Side-chain changes in a minibinder against a Vibrio DUF4747 family protein

The target was a DUF4747 family protein from Vibrio, possibly a single domain of it. Its site combined a face of strands with surrounding loops and a helical stretch, and the binder had 74 residues and two helices.

Target sequence: MAHKTLKLGAISIVTHPHSSKNYLKLLTKAEKLDRPFNMRADTWANISFVKKLDKAQKEPGPVSGEFLKYTEIDRNSEWYSIASKDVATEEELKKIKELPEHLKPNMSRFSFIFYPDSHTLIFEQQYDNKTFSPNYAQKLLSSLLNTPELFDQYGKVHVHIIPETNKVPNSTAKCDTLQYQAANVISLKTIAGCLKSKHFFGR

Starting binder: MSKDEELARAIVNFLFSQLAALREFREKVRENGGKFEDKLRKEFYKVIKKLEKDFLKEIEKILEEMEKEEKKKS

Structure prediction before any mutation:
Amino acid sequence: MAHKTLKLGAISIVTHPHSSKNYLKLLTKAEKLDRPFNMRADTWANISFVKKLDKAQKEPGPVSGEFLKYTEIDRNSEWYSIASKDVATEEELKKIKELPEHLKPNMSRFSFIFYPDSHTLIFEQQYDNKTFSPNYAQKLLSSLLNTPELFDQYGKVHVHIIPETNKVPNSTAKCDTLQYQAANVISLKTIAGCLKSKHFFGR
Amino acid sequence: MSKDEELARAIVNFLFSQLAALREFREKVRENGGKFEDKLRKEFYKVIKKLEKDFLKEIEKILEEMEKEEKKKS
Repeated sequence: MAHKTLKLGAISIVTHPHSSKNYLKLLTKAEKLDRPFNMRADTWANISFVKKLDKAQKEPGPVSGEFLKYTEIDRNSEWYSIASKDVATEEELKKIKELPEHLKPNMSRFSFIFYPDSHTLIFEQQYDNKTFSPNYAQKLLSSLLNTPELFDQYGKVHVHIIPETNKVPNSTAKCDTLQYQAANVISLKTIAGCLKSKHFFGR
Repeated sequence: MSKDEELARAIVNFLFSQLAALREFREKVRENGGKFEDKLRKEFYKVIKKLEKDFLKEIEKILEEMEKEEKKKS
């Protein structure tokens, strides 16, 4: 079995006015609006597969989903032909334009779980050799969740990177906030080591 | 290892295990062409519930021990 690297990231998502019971609907509506975010150049991102973590859970409960990252091909640009070592012919360009426009290449996905009671989204910022940085996660979520279509019901949605902390909360914290704080400080180095040794994918 | 480090490790292992279980479920559905999704989802829910039960049990032990140490110091 091949060993794979997994690194966690954390994002805070808070609605104003606050209501922890509305986050599933907020994230689901943002997914359905289907407004991909341009990370840089030809690289785009979105969210997908937004649903309850457990169908039988009580609400408010955890929300699962995925960040998607993909490449947008410019079919109208000039294309290089390795065979001729020149600009692609009209026949070669015709084949490029025949690719379905709804298919996007170089897709990678990064799972996330959002815990409404702590306002914390935990996600795969690195899986194997693929990354989705906290900075881009924050920008994507802020863009998707602060549209005019959502503002009337949810107001301004505050999205912040949750930084690493060097302390674990004390014994009184049995909430999703405890889960977040512990993930930041000791865990990044320990988690990398544990992933290499524990085969987290059940193989 | 201090109790603070035990708590952090337990929390981190739990979060990793949940994300890994979610990814494995999604990959299994895809590898089967979308077939058996309902069965695979039920298995995934069982894994999630077990992870939560085991985590809460472990955390409660660690937090109880930390509280005992705090009372001795006061």

All structures and binding changes described here were computed predictions, not laboratory measurements. Each trial was compared with the template, meaning the best design up to that point.

Trial 1, p.Gln18Leu + p.Arg26Met + p.Arg30Gln, was strongly disfavored by the calculation. On the binder's first helix, Gln18 had hydrogen-bonded to target Tyr115, Arg26 had formed a salt bridge with target Glu66, and Arg30 had rested against target Arg109. The variant had no reliable pose. Lost polar pairing may have contributed, but no single substitution could be blamed.

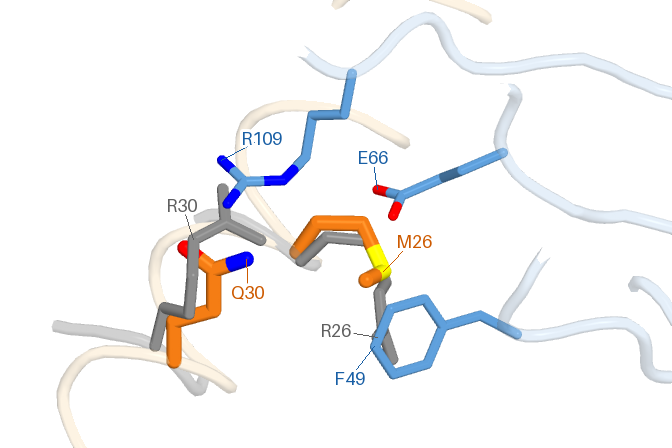
Substitutions p.Arg26Met and p.Arg30Gln laid onto the template pose near target Phe49, Glu66 and Arg109, with old side chains gray, new ones orange and target residues blue. Only one of the repeated predictions is pictured each time, with dashes for its possible hydrogen bonds; a bond that most other predictions lack is treated as absent in the text.

In trial 2, p.Leu15Tyr + p.Leu22Asn + p.Arg23Gln was heavily disfavored, and its placement was uncertain. Binder Leu15 had packed against target Tyr115 and Ile122, Leu22 against target Ser64 and Ser111, and Arg23 had bonded to target Glu124 and the Arg109 backbone. Changing bulk, polarity and charge together left the cause unresolved.

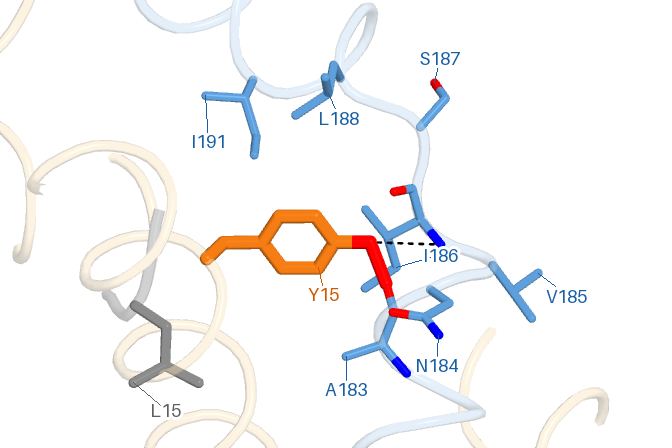
Substitution p.Leu15Tyr with target Asn184, Ile186, Leu188 and Ile191.

Trial 3 introduced p.Leu19Phe + p.Glu24Ala + p.Arg26Val, and the calculation was essentially indifferent. Binder Phe19 kept the leucine's contacts with target Leu8, Ser111, Phe112, Ile113 and Phe123 and also reached Ile122 and Glu124. Position 24 made no lasting contact either way, while Val26 gave up the salt bridge to target Glu66. The pose shifted, and binder Lys49 paired with target Asp54. Gains may have offset losses, and the template was kept.

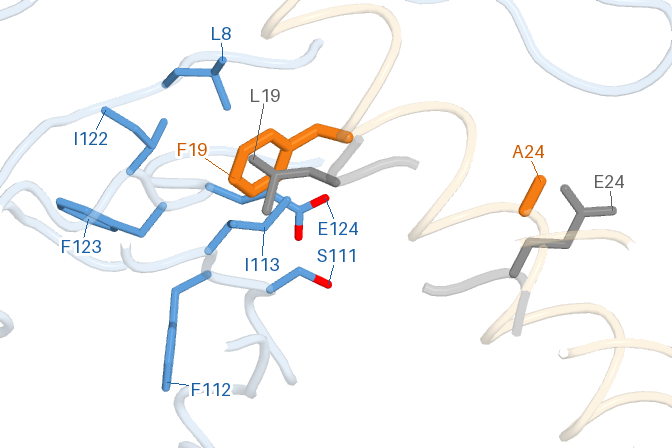
Substitutions p.Leu19Phe and p.Glu24Ala with target Leu8, Ser111 to Ile113 and Ile122 to Glu124.

Trial 4, p.Glu67Gln, was neither favored nor disfavored and was not retained. Neither side chain, late in the binder's second helix, engaged the target steadily, which probably explained why the charge mattered little.

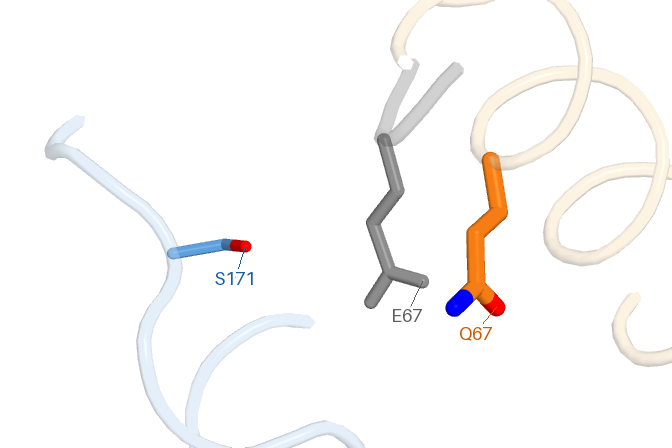
Substitution p.Glu67Gln with target Ser171.

For trial 5, p.Arg9Phe + p.Arg23Lys + p.Glu27Ile, the calculation turned sharply unfavorable and gave no dependable pose. Binder Arg9 had lacked a stable contact, and Glu27 had only grazed target Tyr127. Lys23 preserved the positive charge but perhaps could not hold both target Glu124 and the Arg109 backbone as arginine's branched tip had. The accompanying substitutions prevented a firm attribution.

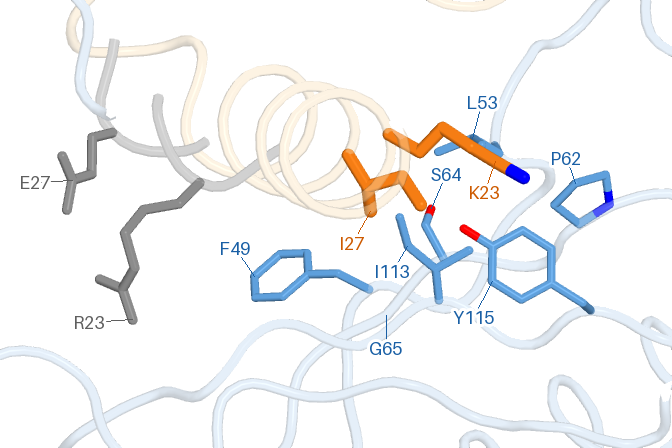
Substitutions p.Arg23Lys and p.Glu27Ile laid onto the template pose, with target Phe49, Leu53, Ser64, Ile113 and Tyr115.

Trial 6, p.Phe16Met + p.Tyr45Glu + p.Lys68Glu, was favored by the calculation. Binder Met16 retained the phenylalanine's packing on target Leu6 and Leu8 and added Ala173, Tyr180 and Ala182, suggesting that a flexible chain fitted this hydrophobic patch well. On the second helix, Tyr45 had lain against target Asp54 and Lys55; Glu45 hydrogen-bonded to the Lys55 backbone despite the like charge of Asp54. Position 68 stayed clear of the target. Elsewhere, binder Arg41 gained hydrogen bonds to the backbone of target Lys52 and Leu53, while Gln18 lost its packing on target Ile113. The credit could not be divided, and all three substitutions entered the template.

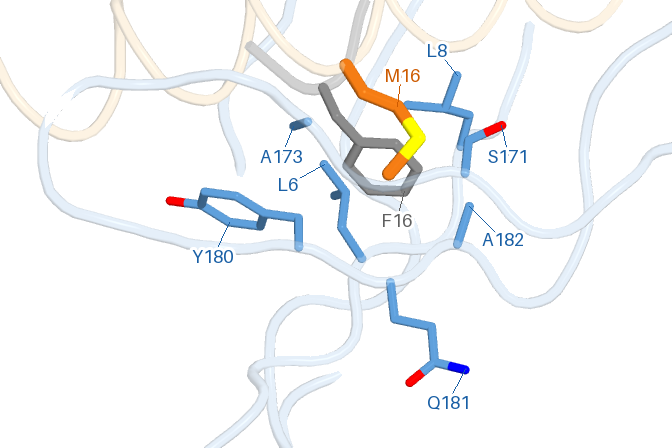
Substitution p.Phe16Met with target Leu6, Leu8, Ala173, Tyr180 and Ala182.

Trial 7, p.Arg30Glu, was strongly disfavored. In this template, binder Arg30 had formed a salt bridge with target Glu66 while lying beside target Arg109. Glu30 engaged neither, the pose moved, and binder Met16 lost target Leu6. An acid might have been expected to suit Arg109, but repulsion from Glu66 may have mattered more.

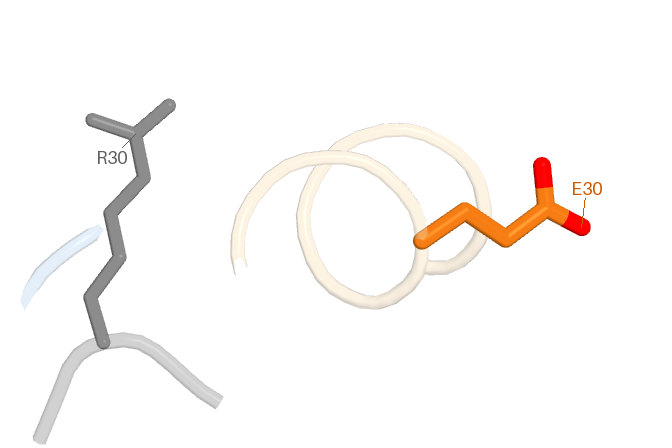
Substitution p.Arg30Glu with the old binder laid onto the new pose and no target residue close enough to draw.

With p.Arg23Glu + p.Glu24Phe + p.Leu63Ala, trial 8 was also heavily disfavored, leaving no trustworthy pose. Binder Glu24 had by then been hydrogen-bonding to target Thr177, whereas Leu63 had no steady partner. Reversing the charge at position 23, opposite target Glu124, was a plausible cause, though it was not tested alone.

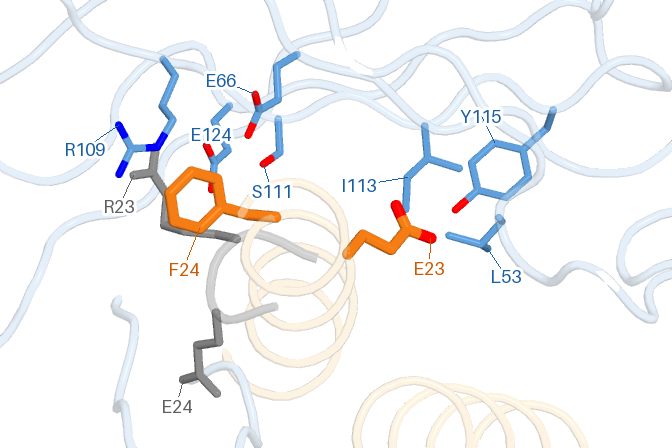
Substitutions p.Arg23Glu and p.Glu24Phe laid onto the template pose, with target Glu66, Arg109, Ser111 and Glu124.

The calculation disfavored trial 9, p.Phe14Tyr + p.Ala21Leu + p.Phe44Tyr. Binder Phe14 had packed on target Phe201 and Phe44 on target Leu53; the tyrosines lost the former contact and weakened the latter. Leu21 newly reached target Leu195, and binder Arg26 gained hydrogen bonds, but in the shifted pose binder Ile11 left target Ile191 and Leu195. The added hydroxyls may have suited these nonpolar surfaces poorly, or the larger Leu21 may have displaced the helix.

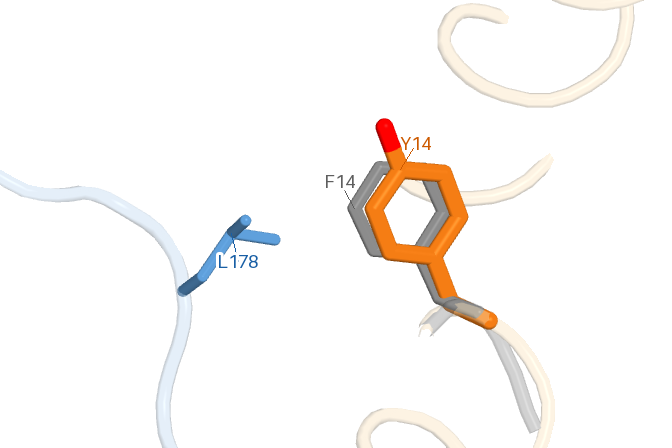
Substitution p.Phe14Tyr with the old binder laid onto the new pose, beside target Leu178.

Trial 10 made p.Leu15Tyr alone, which was strongly disfavored and could not be placed with confidence. The space that binder Leu15 filled against target Tyr115 and Ile122 was probably too tight or too nonpolar for tyrosine. The same substitution might therefore have sufficed to explain trial 2.

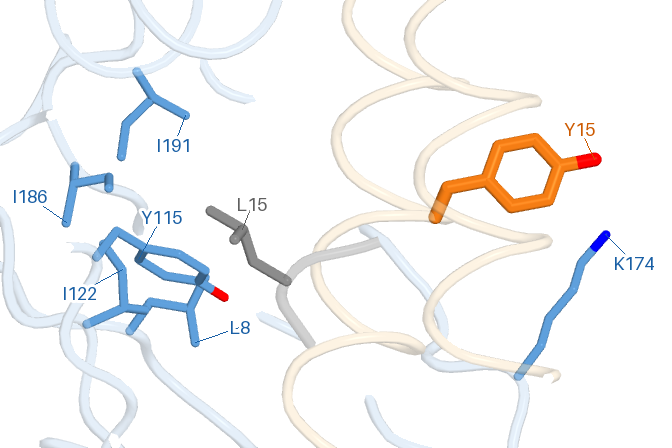
Substitution p.Leu15Tyr laid onto the template pose, with target Leu8, Tyr115, Ile122, Ile186 and Ile191.

In trial 11, p.Arg26Lys was disfavored by a wide margin. Binder Arg26 had packed on target Phe49 and paired with Glu66, whereas Lys26 held no steady contact. The pose shifted, and binder Ile11 and Met16 lost hydrophobic contacts. Charge alone apparently could not replace arginine's reach and flat tip. Valine had been tolerated here in trial 3, however, with other substitutions and an earlier template, so the need for arginine seemed to depend on context.

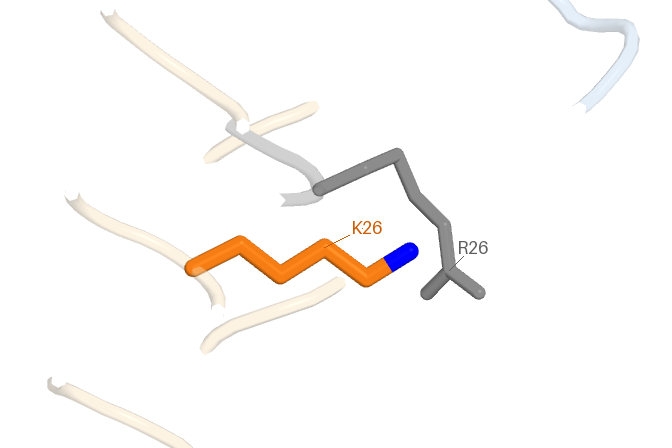
Substitution p.Arg26Lys with the old binder laid onto the new pose and no target residue within drawing range.

Trial 12, p.Arg9Leu, was strongly disfavored and yielded no reliable pose. Binder Arg9 had merely brushed target Asn170 and Ser171, so its contacts did not explain the result. Trial 5 had also placed a hydrophobic residue here.

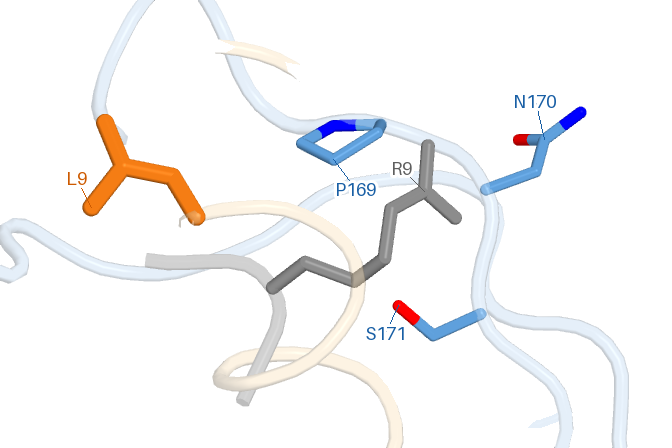
Substitution p.Arg9Leu laid onto the template pose, with target Pro169, Asn170 and Ser171.

For p.Arg41Ala in trial 13, the calculation was again sharply unfavorable, with the binder's position uncertain. Alanine could not reproduce the hydrogen bonds from binder Arg41 to the backbone of target Lys52 and Leu53, or its packing on Lys55. These probably helped anchor the second helix to that loop.

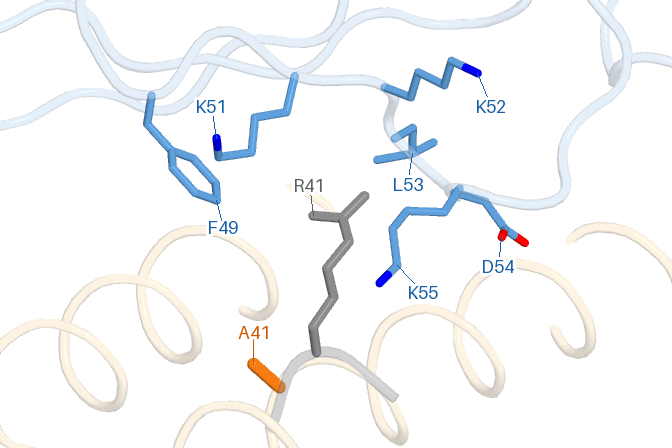
Substitution p.Arg41Ala laid onto the template pose, with target Phe49 and Lys51 to Lys55.

Trial 14, p.Lys49Arg, was favored by the calculation and joined the template. Binder Arg49 kept the lysine's salt bridge with target Asp54, although it came near the like-charged target Arg203 and binder Arg30 lost its bridge to target Glu66. Arginine may have paired with the aspartate in a better geometry, but the contacts alone did not account for the gain.

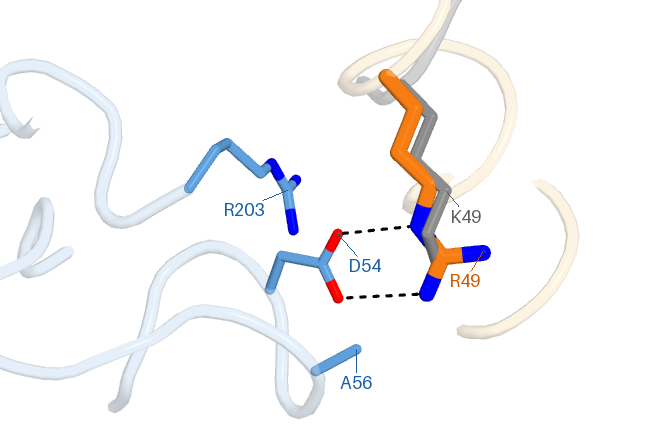
Substitution p.Lys49Arg with target Asp54, Ala56 and Arg203.

Trial 15, p.Ile11Glu + p.Arg41Phe + p.Arg49Tyr, was heavily disfavored, and no credible pose emerged. It put a charge where binder Ile11 had packed on target Leu188, Ile191 and Leu195. It also removed the binder arginines that had held the target's Lys52 to Asp54 stretch. Any of these could have contributed.

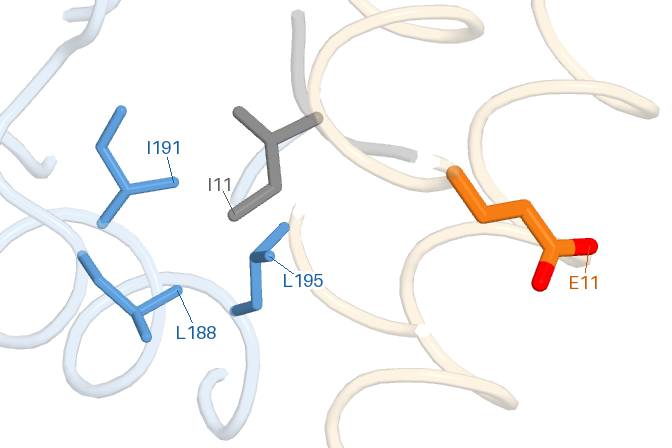
Substitution p.Ile11Glu laid onto the template pose, with target Leu188, Ile191 and Leu195.

The best design came from trial 14 and carried p.Phe16Met + p.Tyr45Glu + p.Lys49Arg + p.Lys68Glu. It was strongly favored over the starting binder, and its predicted interface was confident.

Final binder: MSKDEELARAIVNFLMSQLAALREFREKVRENGGKFEDKLRKEFEKVIRKLEKDFLKEIEKILEEMEEEEKKKS

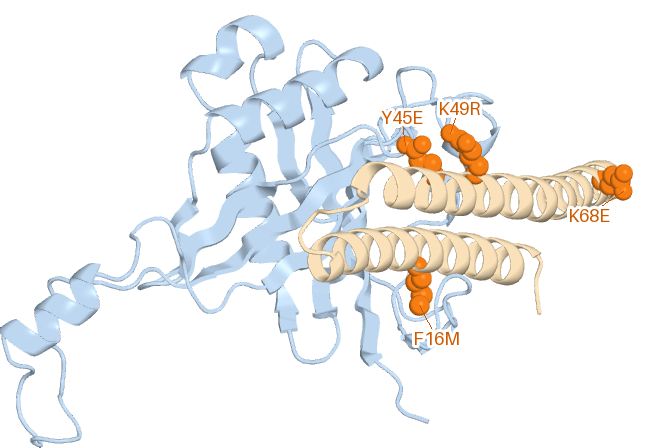
The whole final complex, with the target pale blue, the binder pale orange and side chains that differ from the start as orange spheres.

The predictions favored a hydrophobic face on the binder's first helix: Ile11 against the target's helical stretch, Phe14 against target Phe201, and Leu15, Met16, Leu19 and Leu22 against its strands. Binder Phe44 and Ile48 covered target Leu53, and Phe55 and Leu56 met target Phe201. Around this core they favored binder arginines, with Arg23 at target Glu124, Arg26 at Glu66, Arg41 on the Lys52 and Leu53 backbone, and Arg49 at Asp54. The clearest things to avoid, each disfavored on its own, were tyrosine at binder position 15, lysine at 26, glutamate at 30, alanine at 41 and, for unexplained reasons, leucine at 9.